Side-chain changes in a minibinder against methylmalonyl-CoA epimerase

The target was a methylmalonyl-CoA epimerase from the FCB group of bacteria, modelled with this sequence: MIKIEHIGIAVHDLKISKSIFEKLFGTAAYKEEEVVSEGVKTSFFINGPHKIELLQATNANSSIAKFLNKKGEGVHHIAFDVEDIEQEIARLKQEGFIFINETPKKGADNKLVVFLHPKSSNGILIELCQQIK

The starting design was a 90-residue minibinder: SRRDRVLRKYEDLLGTIEQVLADARAGVTDFDEEALSKLVNKLDALVQEARKIMAEEGETEESKKLLAELEEDVGKIFNILMSNVITNWQ

This is the structural model for those sequences.
Amino acid sequence: MIKIEHIGIAVHDLKISKSIFEKLFGTAAYKEEEVVSEGVKTSFFINGPHKIELLQATNANSSIAKFLNKKGEGVHHIAFDVEDIEQEIARLKQEGFIFINETPKKGADNKLVVFLHPKSSNGILIELCQQIK
Amino acid sequence: SRRDRVLRKYEDLLGTIEQVLADARAGVTDFDEEALSKLVNKLDALVQEARKIMAEEGETEESKKLLAELEEDVGKIFNILMSNVITNWQ
């Protein structure tokens, strides 16, 4: 793992939460992206080496909606940038981590992503991500 | 053709995909996570294969449609998998 690439934060209303984070960082969101099949809209913030993704559900069936209903607004996941996602998957499986998905899929921000199951990571949803060339 | 092989593999999964979507609409919350993960992995592999074919052989209306359908279904199945994890995590 190279670094924390971003922290994803589930929010009820992107308009309200974008305003909060614009004040916090002194800059506007630099990108927005929607993944319709997953029912998620994301606003992206950067502050120095740190990235924040604000995540809003676009419908009640979204996993983000389920998260908000069960846990409220807050940190949804921590994502780690990796140089070789296949190698990290293999290493972490040997260490006993359980994966939600083992084949990297395309996620937001032109990344290949996998998620660790929170039962093997202290209840924290961890993402591994690799930049697509 | 290579595209026809991808399409046939996808068609073999359609019954399973439709059942998962129907169960989600019916409010099922106790999916077999391993089975869903395997389905996501199979669909992602087909997405990658379809993209590779398009990169090597060029885009057609048929190949664009196949890729769009695969990407939509993988997103839906992944959302159900993630929702199941969130619902059942304690």
């Amino acid at each position: 793992m190279i670094k924390i690439e971003h922290i994803g934060i589930a929010v009820h209303d992107l308009k309200i939460s974008k305003s909060i984070f614009e004040k916090l960082f002194g800059t506007a969101a630099y990108k927005e992206e929607e993944v319709v099949s997953e029912g998620v809209k994301t606003s992206f913030f950067i502050n120095g080496p740190h990235k924040i993704e604000l995540l809003q559900a676009t419908n009640a069936n979204s996993s983000i909606a389920k998260f908000l209903n069960k846990k409220g607004e807050g940190v949804h996941h921590i994502a780690f940038d990796v140089e070789d996602i296949e190698q990290e998957i293999a290493r972490l499986k040997q260490e006993g981590f359980i994966f939600i998905n083992e084949t990297p899929k395309k996620g937001a921000d032109n990344k290949l992503v996998v998620f660790l199951h929170p039962k093997s990571s202290n209840g924290i949803l961890i993402e591994l991500c690799q930049q697509i060339k | 053709s290579r595209r026809d092989r991808v399409l046939r593999k996808y068609e073999d999964l359609l019954g399973t995909i439709e059942q998962v979507l129907a169960d989600a609409r019916a409010g099922v919350t106790d999916f077999d996570e391993e089975a869903l993960s395997k389905l996501v992995n199979k669909l992602d592999a087909l997405v990658q294969e379809a993209r590779k074919i398009m990169a090597e052989e060029g885009e057609t209306e048929e190949s664009k449609k196949l890729l769009a359908e695969l990407e939509e279904d993988v997103g839906k199945i992944f959302n159900i998998l993630m929702s199941n994890v969130i619902t059942n995590w304690q």

The binder faced the site with its second and third helices. Helix 2 ran along target residues I100 to K106, hydrogen-bonding to their backbone. Helix 3 covered a hydrophobic patch formed by target I100, F115 and L125, and reached the loop and helix spanning target N61 to K70. All structures and binding outcomes here were computed, and none was measured.

Relative to the starting design, the first running best, N79Y was predicted to strongly disfavor complex formation. Binder N79, on helix 3, had hydrogen-bonded to the backbone of target N61 and S63 while resting against E38 and S62. With tyrosine, the binder could not be placed reliably on the target. A large ring probably could neither fit that space nor replace the amide's hydrogen bonds.

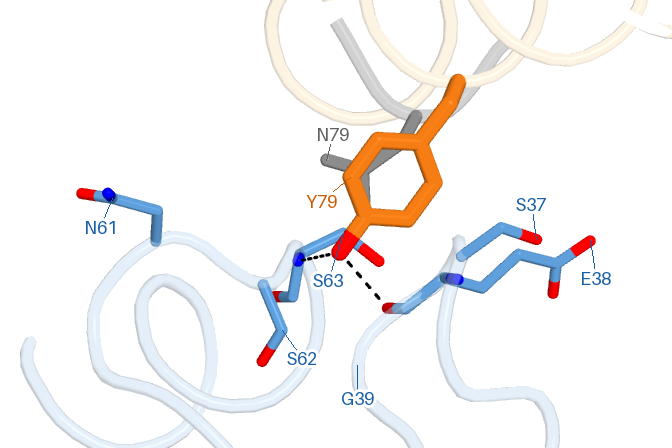
N79Y, with the old side chain in gray, the new one in orange, and target residues including E38, N61, S62 and S63 in blue. Throughout, dashed lines are the polar contacts of just the one model drawn; a bond that most other predictions lack is treated as absent in the text.

In the A45R variant, modelled binding was stronger than in the running best. The alanine, on helix 2, had made no consistent contact, and the arginine only grazed target T103, while binder N41 lost its hydrogen bond to the T103 side chain. These contacts did not explain the gain. A45R was carried forward.

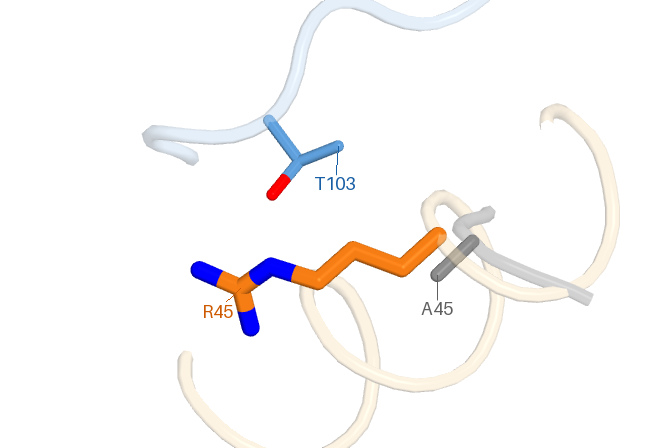
A45R beside target T103.

F78M was expected to weaken binding. Binder F78, on helix 3, had lain against target E38, N101, K105 and F115, and methionine kept all but E38. Binder N41 regained its bond to the target T103 side chain, but binder M82 lost contact with target S63, and binder I86 its backbone bond to target K70. A flexible chain may have supported this region less well than a flat ring.

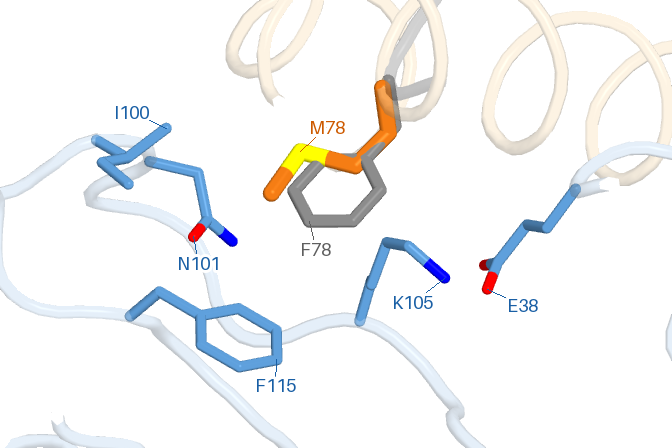
F78M among target E38, N101, K105 and F115.

The R51P variant's affinity was estimated to be close to that of the running best. Binder R51, on helix 2, had touched target K106, whereas proline made no lasting contact, and binder W89 now met target F67. Proline usually strains a helix, but removing a positive charge beside a lysine may have offset that cost. The arginine stayed.

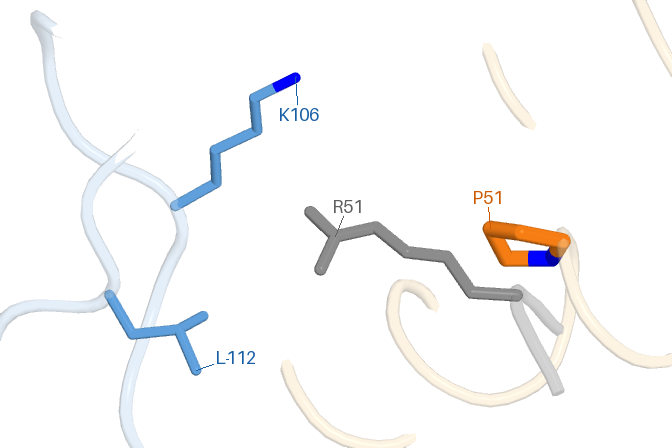
R51P near target K106 and L112.

With I86N, recognition of the target was predicted to deteriorate sharply. Binder I86, late in helix 3, had nestled against target S63, K66 and F67, with its backbone bonded to K70. Asparagine traded all this for a hydrogen bond to the S63 backbone. New contacts from binder S83 and Q90 did not compensate, suggesting that nonpolar bulk mattered more here than a polar bond.

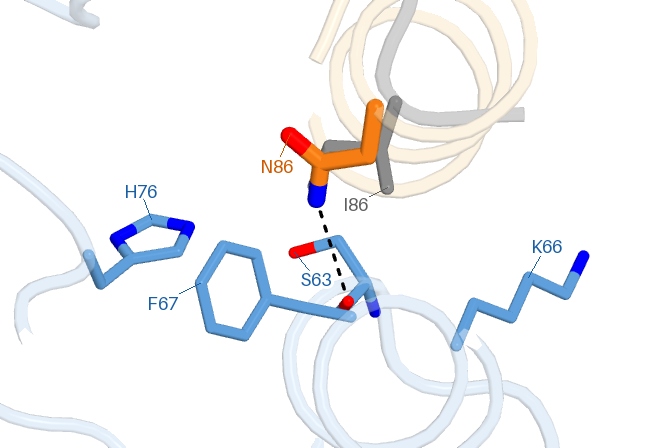
I86N with target S63, K66 and F67.

Relative to the running best, F78L was computed to make complex formation much less favorable. Leucine touched only target N101, giving up E38, K105 and F115. Binder S37 and N41 also lost hydrogen bonds to the backbone of target I100 and E102, although binder D44 gained a salt bridge with target K105. Hydrophobicity alone was apparently not enough at position 78.

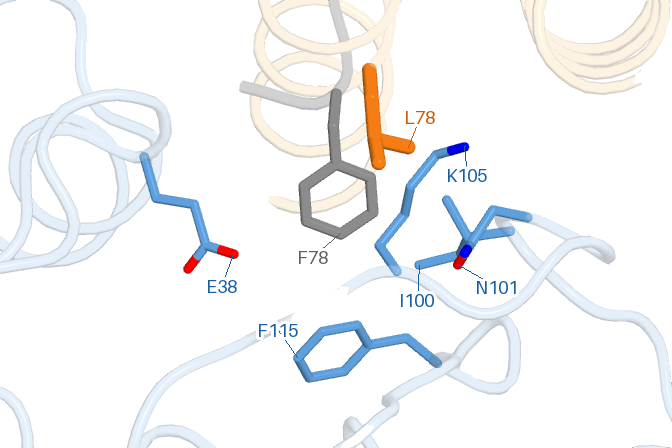
F78L among target E38, N101, K105 and F115.

In the F78Y variant, predicted binding was about as strong as in the running best. Tyrosine packed only against target K105, while binder S37 and N41 formed hydrogen bonds to target N101, with N41 releasing the backbone of target E102 and T103. Set beside methionine and leucine, this suggested a preference for an aromatic ring, though the ring's own contacts did not show why. Phenylalanine was retained.

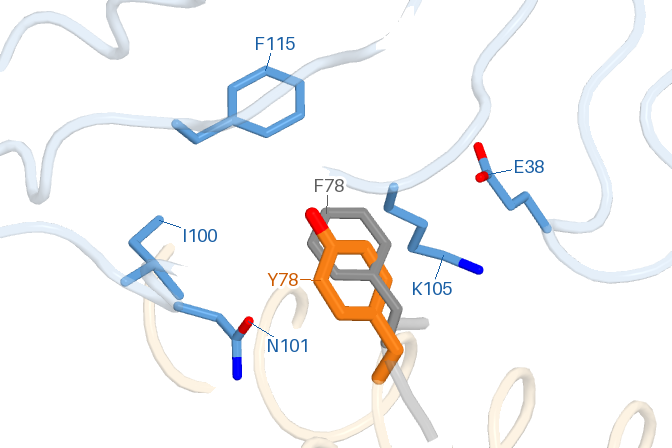
F78Y among target E38, N101, K105 and F115.

W89S was expected to leave binding essentially as it was. Binder W89, in the terminal loop, had leaned on target H117 and P118. Serine lost that packing but kept the backbone hydrogen bond to target K70. The large ring therefore seemed to contribute little, and the running best was unchanged.

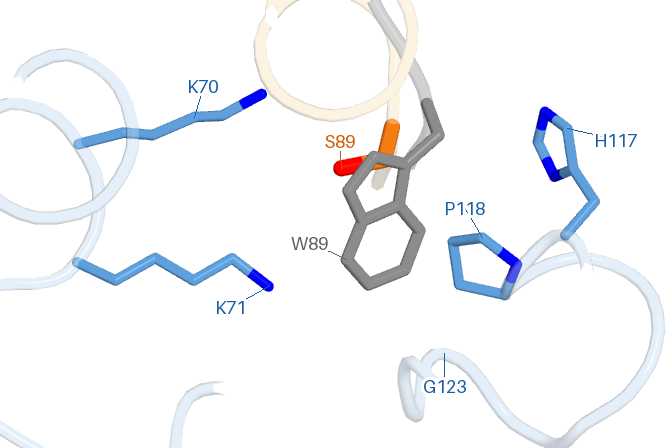
W89S near target K70, H117 and P118.

The T87E variant's affinity was estimated to be far higher than that of the running best. At the end of helix 3, both residues bonded to target K70 through their backbone. Binder I86 lost its own bond to K70, and binder W89 gained contact with target F67. Such modest shifts hardly explained the gain, but a negative charge plausibly suited the nearby target lysines K66 and K70. T87E joined A45R in the running best.

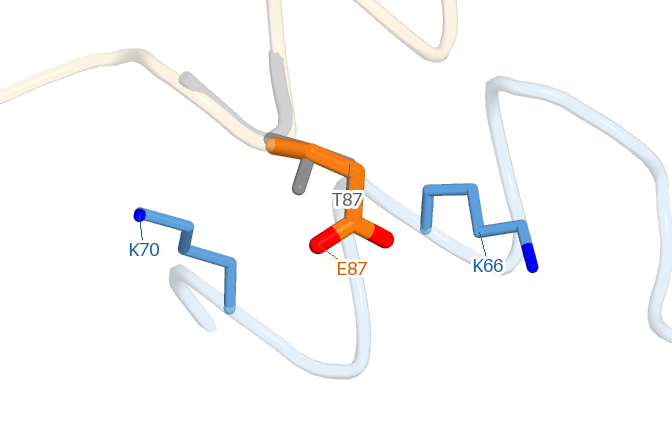
T87E beside target K66 and K70.

With E71G, modelled recognition of the target deteriorated. Binder position 71, on helix 3, only brushed target S37 before and after, so the contacts offered no explanation. Glycine makes a backbone more flexible and may have loosened the helix that carried much of the interface.

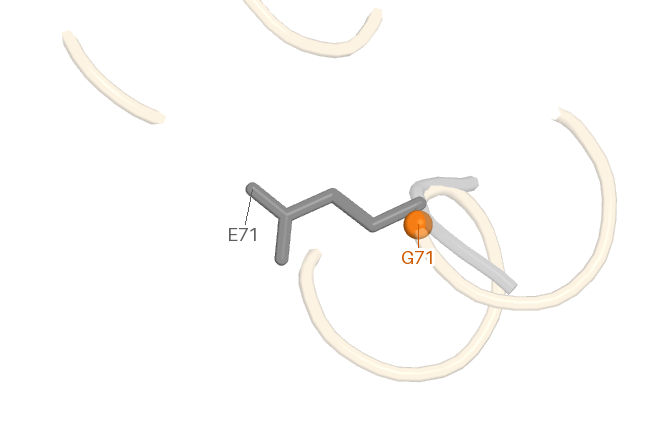
E71G, with no target residue close enough to be drawn.

Relative to the running best, M82L was predicted to strongly disfavor complex formation. Binder M82, on helix 3, had reached target S63, I100, F115 and L125. Leucine lost I100 and F115, and binder F78 slipped off target E38, though binder N79 added a hydrogen bond to target S63. The hydrophobic patch seemed to need the reach of methionine's unbranched chain.

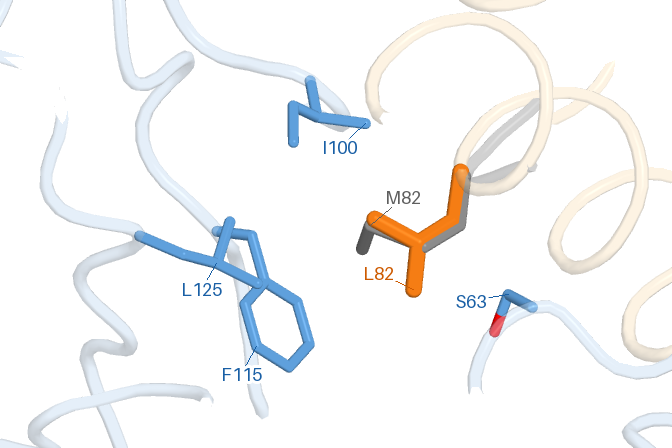
M82L among target S63, I100, F115 and L125.

In the V40I variant, computed binding was weaker than in the running best. Binder V40, on helix 2, had skimmed target N101, and isoleucine made no stable contact. Binder N41 exchanged its bond to the target E102 backbone for one to the T103 side chain, binder R45 left T103, and binder Q48 lost its bond to the target P104 backbone. The extra carbon may have nudged the helix out of position.

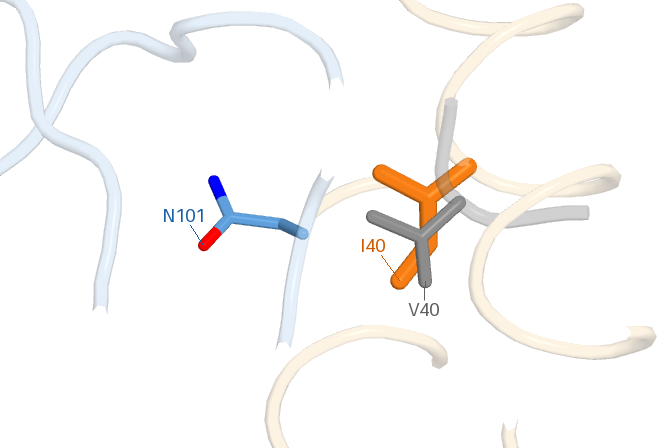
V40I near target N101.

G75H was expected to weaken binding. Binder G75, on helix 3, had made only glancing contact with target S37 and E38. Histidine pressed against that serine and hydrogen-bonded to it, but binder F78 and N79 both lost target E38, and binder R51 lost target K106. The added bulk probably bought its new contact at the expense of better ones.

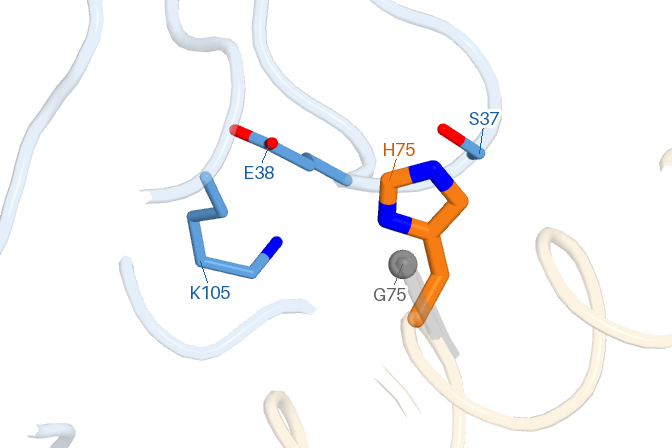
G75H with target S37, E38 and K105.

The M82V variant's affinity was estimated to be far lower than that of the running best. Methionine had spanned target S63, I100, F115 and L125, whereas the valine variant yielded no trustworthy bound structure. Valine is branched and even shorter than leucine, so this result also fitted a need for length at position 82.

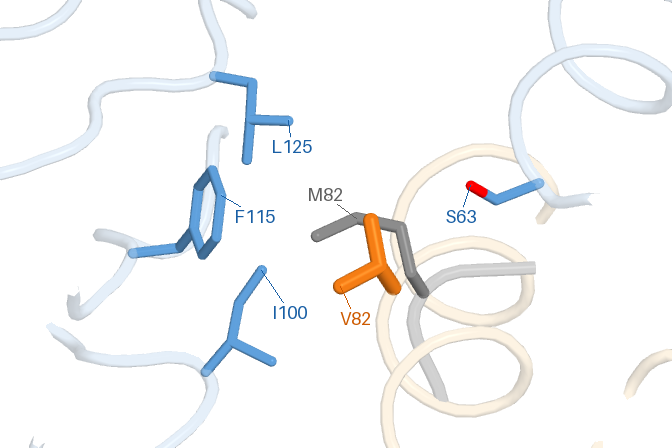
M82V with target S63, I100, F115 and L125.

With K76S, recognition of the target was predicted to continue largely unaltered. Lysine and serine at this helix 3 position each came only lightly against target S37. There was apparently little to lose or gain, and the mutation was not kept.

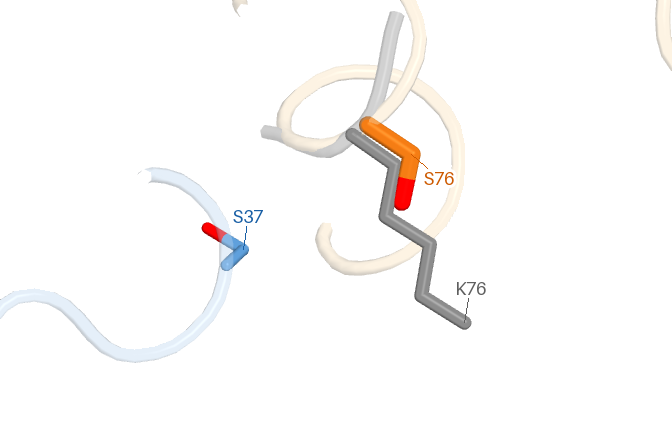
K76S near target S37.

Relative to the running best, D44A was predicted to favor complex formation. Binder D44, on helix 2, had sat against target T103 and K105 without a salt bridge, and alanine kept only T103. Binder V74 and K76 settled onto target K105 and S37, respectively, while binder Q48 and R51 lost their hold on target P104 and K106. Burying an unpaired charge is costly, so a small neutral residue may have fitted more easily. D44A was carried forward.

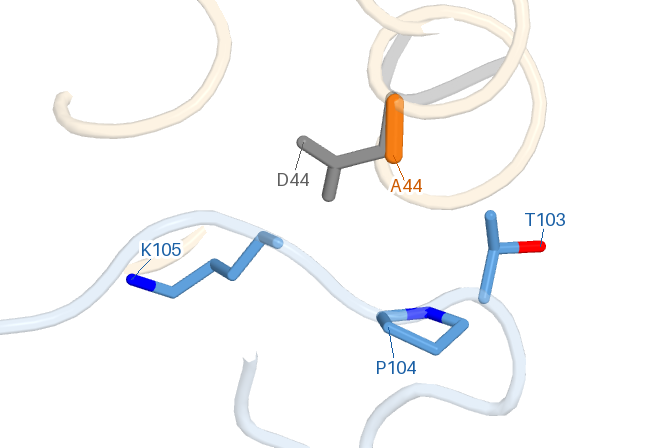
D44A beside target T103, P104 and K105.

In the L81R variant, modelled binding was weaker than in the running best. Arginine preserved this helix 3 position's packing against target I100 and added a hydrogen bond to its backbone. However, binder S37 lost its own bond to that backbone, binder E33 lost its bond to target H117, and the contacts of binder N41 shifted. The long, charged side chain may have displaced existing partners.

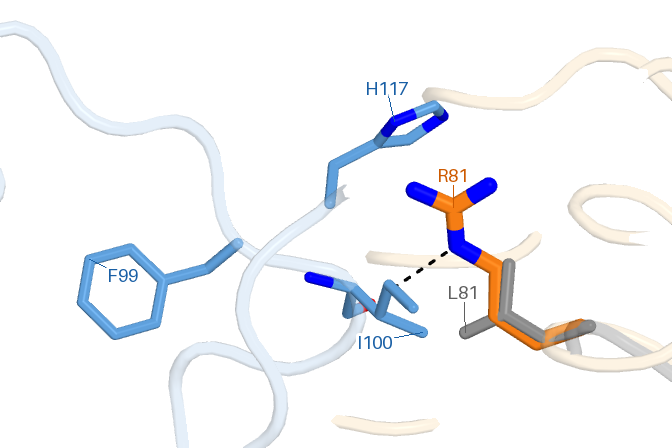
L81R with target F99, I100 and H117.

W89Q was expected to leave binding much as it was. In this running best, binder W89 had lain across target F67, K71, P118, G123 and L125. Glutamine kept the P118 contact and the backbone bond to K70, and hydrogen-bonded to K71 and the G123 backbone. Binder I86 also regained its bond to target K70. As with serine, the position appeared tolerant, and tryptophan stayed.

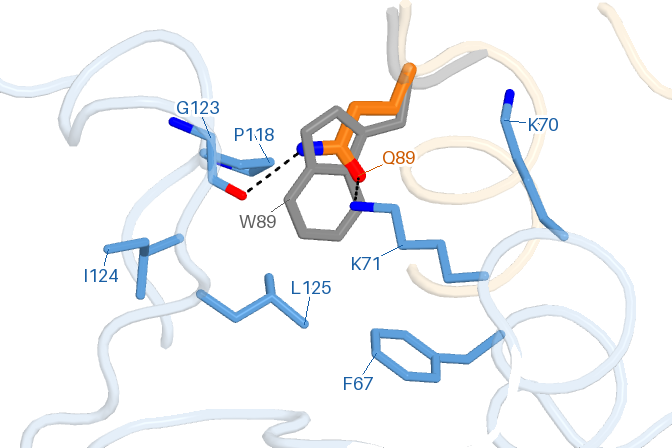
W89Q among target F67, K70, K71, P118 and G123.

The best design overall was A45R/T87E/D44A, with a confidently modelled interface and predicted binding far better than that of the start: SRRDRVLRKYEDLLGTIEQVLADARAGVTDFDEEALSKLVNKLARLVQEARKIMAEEGETEESKKLLAELEEDVGKIFNILMSNVIENWQ

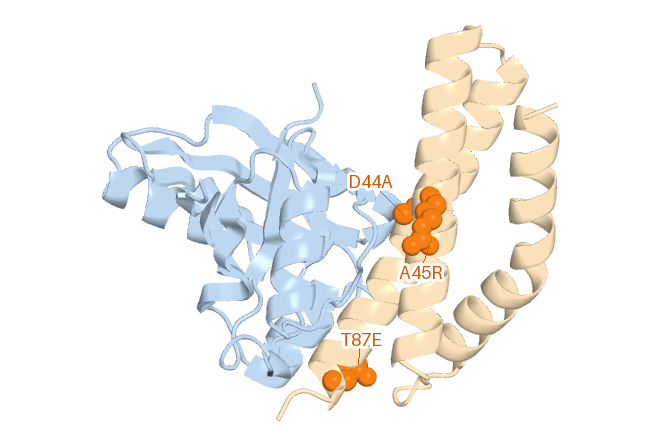
The final complex, with the target in pale blue, the binder in pale orange, and the changed side chains A44, R45 and E87 as orange spheres.

Taken together, the predictions favored an interface carried by binder positions 78, 79, 82 and 86 on helix 3. They called for an aromatic ring at 78, a compact amide at 79 to bond with the target backbone, a long unbranched hydrophobic chain at 82 to reach target I100 and F115, and nonpolar bulk at 86 against target K66 and F67. Shape seemed to matter as much as chemical class, since leucine was very costly at both 78 and 82.

Around that core, the predictions favored glutamate at binder position 87, which formed a salt bridge with target K66 in the final model. They also preferred a small neutral residue at 44 and arginine at 45, which in that model hydrogen-bonded to target T103. Binder positions 51, 76 and 89 tolerated the replacements tried. The changes to avoid were added bulk at 40, 75 or 79, glycine at 71, arginine at 81, a shorter branched chain at 82 and asparagine at 86, even where the new side chain made a hydrogen bond of its own.